# Reshaping a minibinder against a Veillonella excisionase-family domain

The target was an excisionase-family DNA-binding domain from Veillonella: MLIQRKEDIMNLYTVREASELYFNKNISVSHIYNLIRSKSLNCIYIGHKILIPEEALENYCKANFNIKQENL

The starting design was a 94-residue minibinder: SEEEEEEREAERVEEEKILKEQGLPARVLLDPESEDEKLKLAVELIDEVKEQLPNVSTEIIASVIYRMVFEEEDGEPEIIRKLIEEYEERKKNQ

Computed backbone of the complex, before any changes:
């Protein structure tokens, strides 16, 4: 317990990782790209790549689903 | 595997398409052909991510940047450590 104190750690995902690791494949890679394109999901653009901070995924879930909150 | 490589290529194509649709400059730093060029690019990208997301640890950033630039599913601990060291040295010189 004491060694498990919260750190300021926020995960960062590629689009594939967001689909496979965060959503456990319940939302496809293709769908995540569509969410980014429609600006329904925030991301950062780094070079020619897209990275998705965990906070962006959490905010998306709060606005559209209650899936993340049930898993906590 | 061939299936994984096809998926990665499709993802590269889709991301390029999104960047063009968003009107974002693909500041294509030269497409790295060598490990040394990949290392240089990765350090620059770590710095860029850290500026945008200062609350994400450098280790997490370096790990995802490594996977992205080197197109590997697994981290290479020694390369990731080298990236972190080079990034931190670069910050000292700025």

The site combined a helical face of the target, bearing R16, E17, Y33 and R37, with a largely hydrophobic hairpin running from I44 to L51 and turning at G47 and H48. The binder's first helix lay across the helical face and one side of the hairpin. Its second helix covered target I44 and I46, while its third reached target N11, L12, E17 and L51.

All structures and outcomes here were computed, and none was measured at the bench.

## Round 1

The first substitutions were L19M and L29Y. Binder L19, in helix 1, rested against target Y45 and H48, while loop residue L29 had no lasting partner. The resulting complex was predicted to be tighter, and this became the working design. M19 also reached target K49, Y29 met target H48, and binder E15 gained a salt bridge to K49. Fuller enclosure of the hairpin turn probably helped.

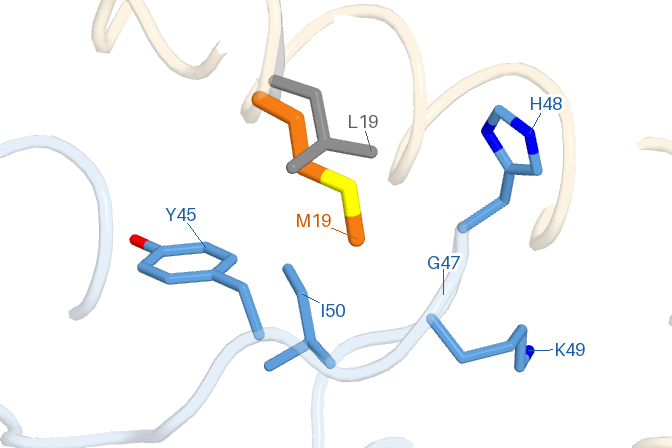
L19M beside target Y45, H48 and K49, with the old side chain gray, the new one orange and target residues blue. Throughout, dashed lines are the polar contacts of just the one model drawn; a bond that most other predictions lack is treated as absent in the text.

## Round 2

E4Q, E11A and I61L changed light contacts: E4 grazed target R16, E11 target R16, V29 and Y33, and I61 target L12. Predicted binding deteriorated sharply, and the set was dropped. Neither Q4 nor A11 reached R16, and binder E15 lost target K49, although L61 settled against L12. Removing two acids near an arginine may have been costly.

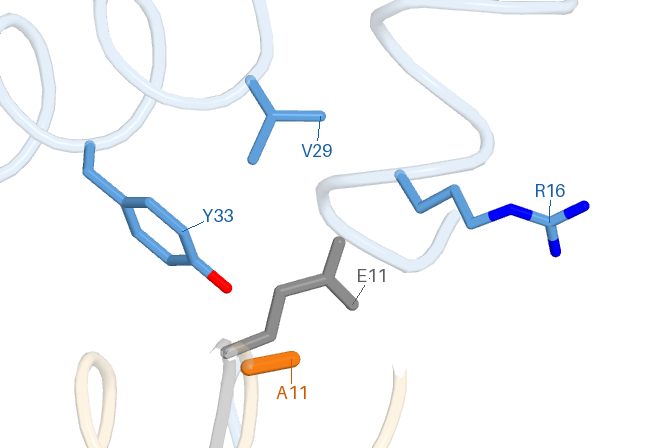
E11A with target R16, V29 and Y33.

## Round 3

E21M, Y29I and L53G altered, respectively, a salt bridge to target R37, a contact with target H48, and loop packing against target I44 and P53. The calculation indicated a probable impairment, so the working design stood. M21 lay against R37 without pairing its charge, and I29 and G53 lost their partners. Any of these losses could have contributed.

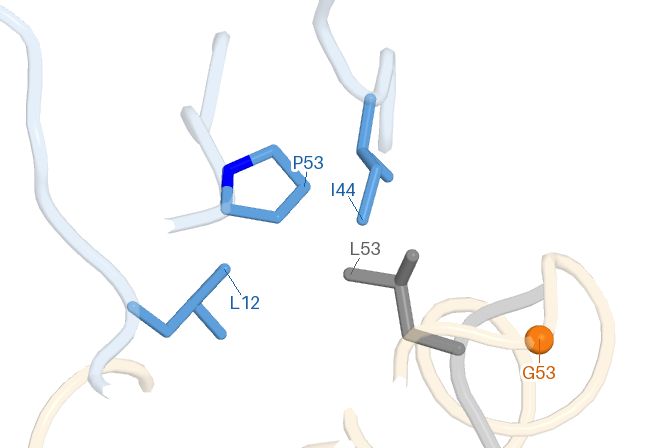
L53G with target L12, I44 and P53.

## Round 4

Next came E14M, L24I and R27K. E14 touched target Y33 and paired with target R37; in the following loop, L24 met target Y45 and R27 skimmed the hairpin turn. Afterwards the modelled complex was more stable, and all three were kept. M14 retained Y33 without the salt bridge, I24 retained Y45, and binder Q22 gained a hydrogen bond to the R37 backbone. That bond, or methionine's fit against an aromatic ring, may explain the gain.

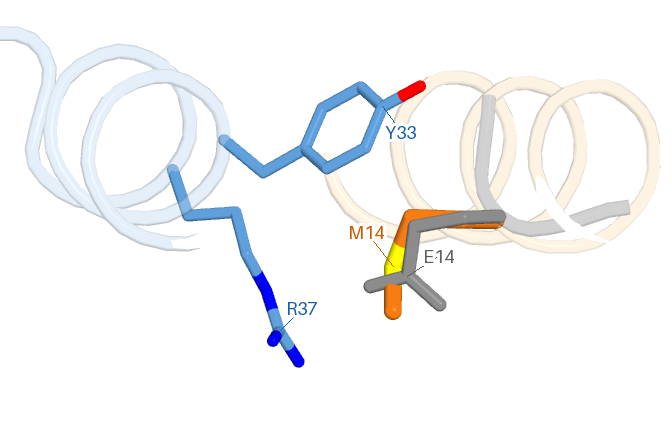
E14M with target Y33 and R37.

## Round 5

This round combined K17Q, I18V and E48M. K17 sat near the similarly charged target R37, I18 nestled among target Y33, R37 and I50, and E48 brushed target I46 and G47. In predicted binding, the variant was inferior to the working design. The charge repulsion disappeared, M48 met I46, and V18 kept the same neighbours. The contacts hardly explain the loss, though valine may have filled the space less well.

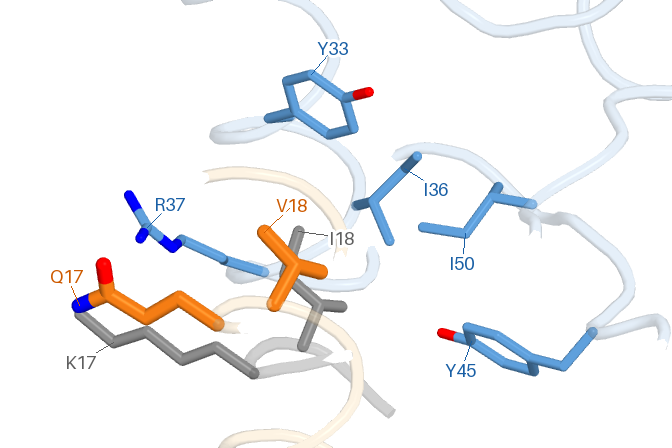
I18V and K17Q with target Y33, R37 and I50.

## Round 6

E21G, I65W and R67Y followed. E21 paired with target R37; in helix 3, I65 grazed target I46 and L51, and R67 paired with target E17. The complex was predicted to be far looser. Both salt bridges vanished, W65 found no stable partner, and Y67 leaned on target K49. Lost charge pairing was a likely cause, perhaps compounded by glycine destabilizing helix 1.

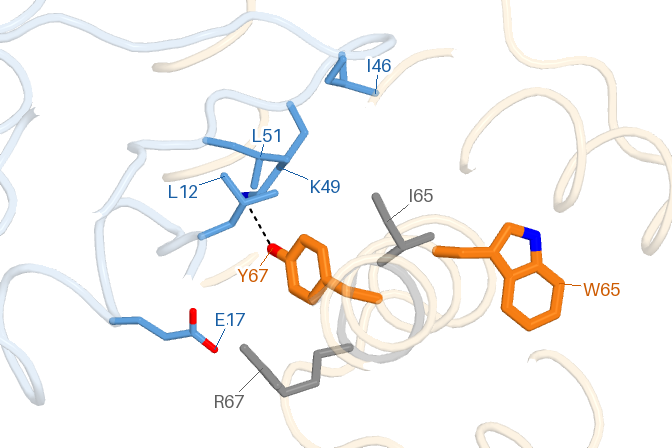
R67Y and I65W with target E17, I46, K49 and L51.

## Round 7

E16Q, M19D and I24R all faced the target's hairpin, where E16 touched H48, I24 touched Y45, and M19 touched both. Computed binding declined. D19 hydrogen-bonded to H48 but left Y45, R24 stayed on Y45, and Q16 disengaged. Binder E15 and I18 also lost contacts with target I50. A short, charged aspartate probably replaced methionine's nonpolar surface poorly.

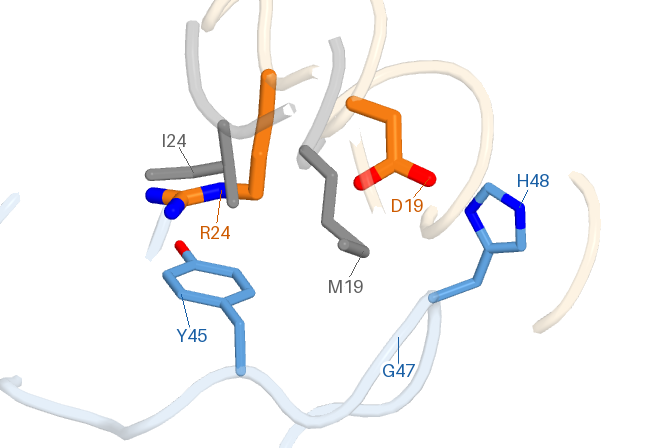
M19D and I24R with target Y45, G47 and H48.

## Round 8

E15S came with I60V and R67Y. E15 paired with target K49 and hydrogen-bonded to target Y33 and the I50 backbone; I60 touched target N11, and R67 paired with target E17. The prediction was a large impairment. S15 kept some packing but none of those polar bonds, while V60 and Y67 lost contact. Serine was presumably too short to sustain the network, though the helix 3 losses may also have mattered.

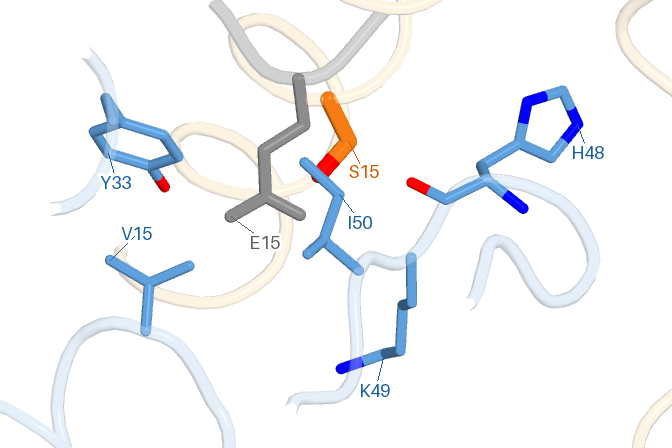
E15S with target Y33, K49 and I50.

## Round 9

M19L and Q22K changed a residue lying against target Y45 and H48 and another bonded to the target R37 backbone. With them, the modelled complex was much less stable. L19 kept both neighbours, but K22 traded the hydrogen bond for contact with Y45 and approached target K39. Repulsion between those lysines plausibly hurt, as did the loss of binder E15's salt bridge.

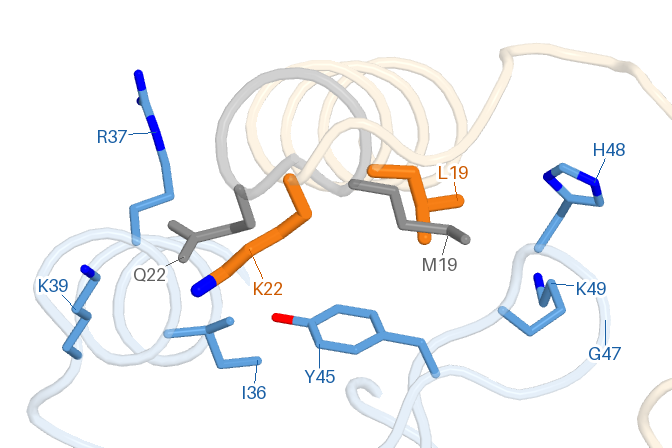
M19L and Q22K with target R37, K39, Y45 and H48.

## Round 10

E9L, V28P and L39I, in helix 1, the following loop and helix 2, involved no persistent target contacts. For binding, they were predicted to make the binder superior, and all were carried forward. The new residues also stayed off the target, though binder R12 now met target H48. Proline may have stiffened the loop, but the contacts establish no cause.

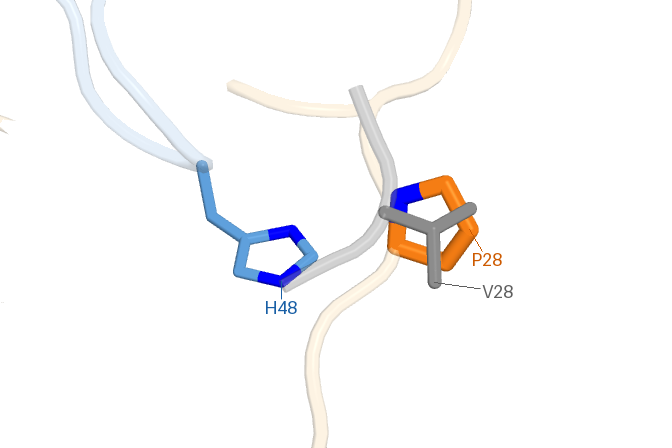
V28P near target H48.

## Round 11

Of the positions changed by L45R, S63N and E88R, only L45 in helix 2 touched the target, at I46. The predicted complex was about as tight as before, and the working design stayed. R45 covered I46 and target G47, probably using its aliphatic stem much as leucine would. N63 and R88 remained uninvolved.

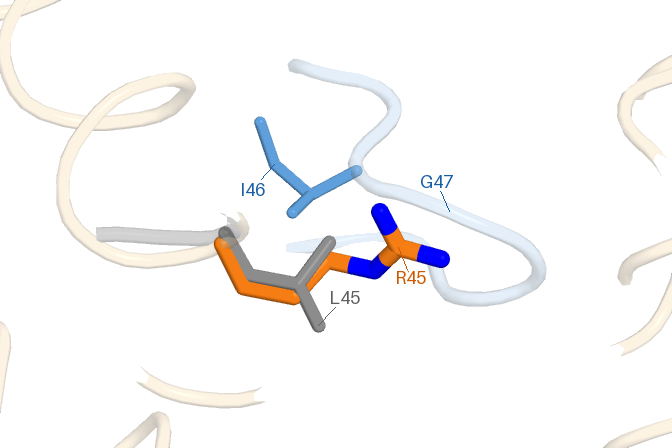
L45R with target I46 and G47.

## Round 12

I61W and V64Y put aromatics into helix 3, where I61 had no regular partner and V64 touched target L12. Expected binding fell steeply. W61 nevertheless reached target L12, I46 and L51, and Y64 hydrogen-bonded to the L12 backbone. Binder E16 and Y29 lost contacts at the hairpin turn, suggesting that the added bulk disturbed the fit elsewhere.

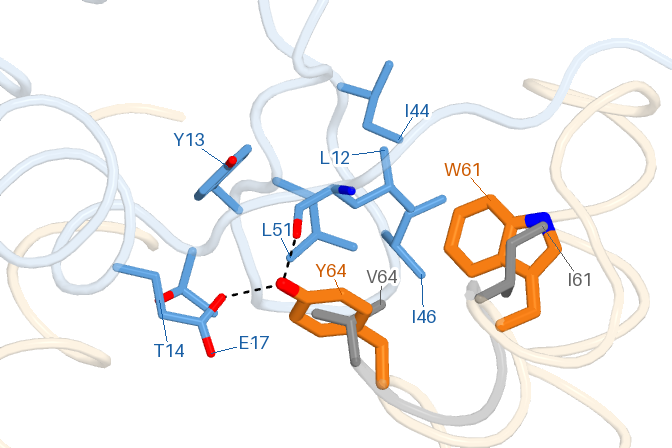
V64Y and I61W with target L12, I46 and L51.

## Round 13

L45R and S63N returned with E51K. Again only L45, against target I46, had been at the interface. The prediction was a probable wash, and none was retained. R45 once more met I46 and target G47, while K51 and N63 stayed clear, consistent with these positions being tolerant.

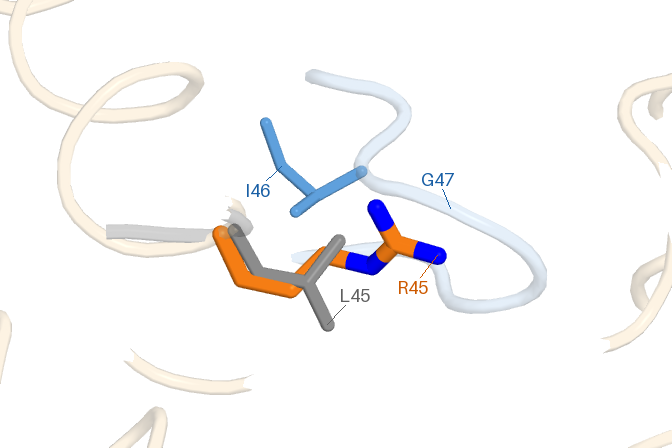
L45R beside target I46 and G47.

## Round 14

E15D and Q22I altered two polar contacts: E15 engaged target Y33, K49 and I50, and Q22 hydrogen-bonded to target K39 and the R37 backbone. Following the pair, the computed complex was less stable. D15 preserved the polar bonds but no longer lay against Y33. I22 touched target R37 and Y45 but lost both hydrogen bonds. Either the shorter acid or the missing amide could have been responsible.

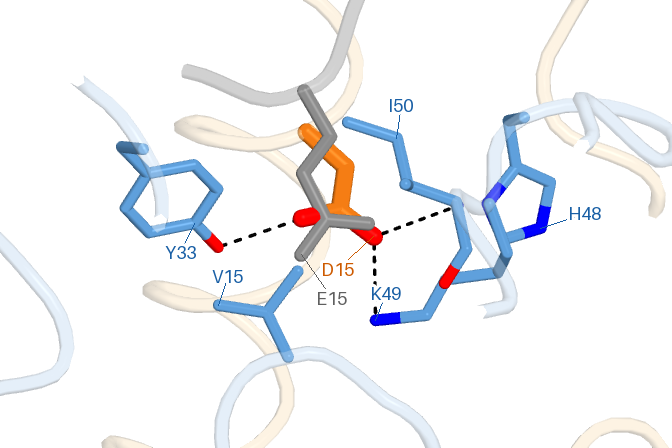
E15D with target Y33, K49 and I50.

## Round 15

L45M, L53Y and R67Y changed residues contacting, respectively, target I46, target I44 and P53, and target E17. In predicted binding, the variant was far inferior. M45 and Y53 kept those partners, whereas Y67 had none. Every variant containing R67Y had lost the E17 salt bridge and fared much worse, which implicated that pairing, although the substitution was never tested alone.

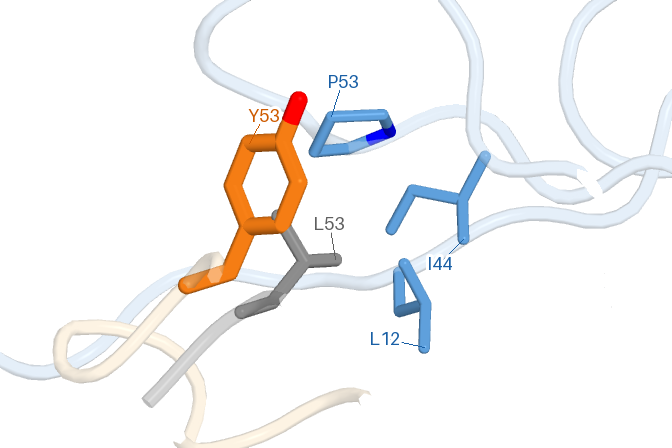
L53Y with target L12, I44 and P53.

## Round 16

Y29L, L45Y and E76D came next. Y29 covered target G47 and H48, L45 touched target I46, and loop residue E76 had no partner. The complex was predicted to be about as tight as the working design's, which was retained. L29 still met H48, and Y45 of the binder covered I46 and G47. Tyrosine at position 29 thus seemed dispensable, at least in this combination.

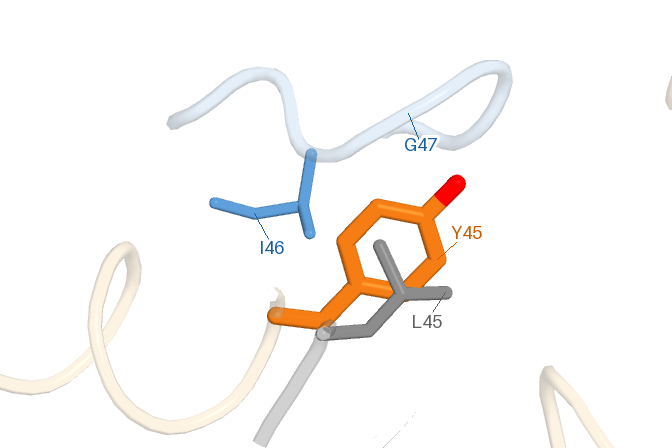
L45Y with target I46 and G47.

## Round 17

E16Q, M19L and E59D were combined. E16 hydrogen-bonded to target H48, M19 lay against target Y45, H48 and K49, and E59 made no lasting contact. Predicted binding deteriorated. Q16 touched H48 without the bond, L19 fell short of K49, and D59 stayed clear. Binder R12 also left H48, so a weaker hold on the turn seemed plausible despite new backbone hydrogen bonds there.

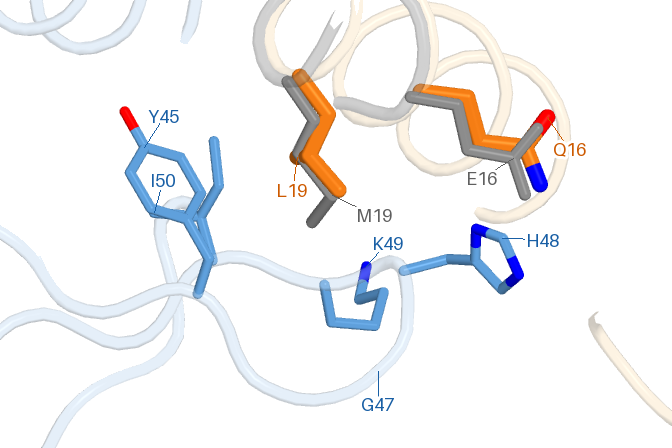
M19L and E16Q with target Y45, H48 and K49.

## The resulting design

The best design came from round 10 and was predicted to bind far better than the start, with a confidently modelled interface. It carried L19M and L29Y, then E14M, L24I and R27K, and finally E9L, V28P and L39I.

Its sequence was: SEEEEEERLAERVMEEKIMKEQGIPAKPYLDPESEDEKIKLAVELIDEVKEQLPNVSTEIIASVIYRMVFEEEDGEPEIIRKLIEEYEERKKNQ

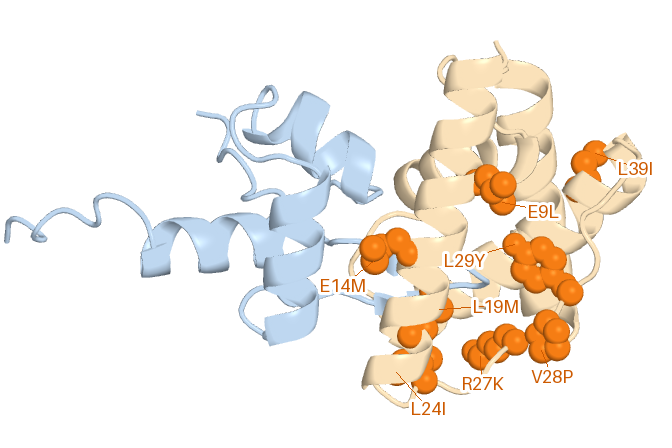
The whole final complex, with the target pale blue, the binder pale orange and side chains that differ from the start as orange spheres.

## What this target wants

Substitutions always came in groups, so individual preferences remain inferences. In binder helix 1, the predictions favored glutamate at 15 to link target Y33, K49 and the I50 backbone, surrounded by nonpolar M14, I18 and M19. They also favored binder E16 for target H48, binder E21 for target R37, and a neutral amide at 22 for target K39 and the R37 backbone. Acids at 7 and 11 complemented target R16.

Elsewhere, they favored moderately sized hydrophobic residues at binder positions 24, 53, 60 and 64, and arginine at 67 opposite target E17. Position 45 tolerated arginine or tyrosine while still covering target I46. The predictions disfavored sets that shortened side chains at 15, 18 or 19, put positive charge near target K39, introduced glycine at contact positions, or crowded helix 3 with aromatics.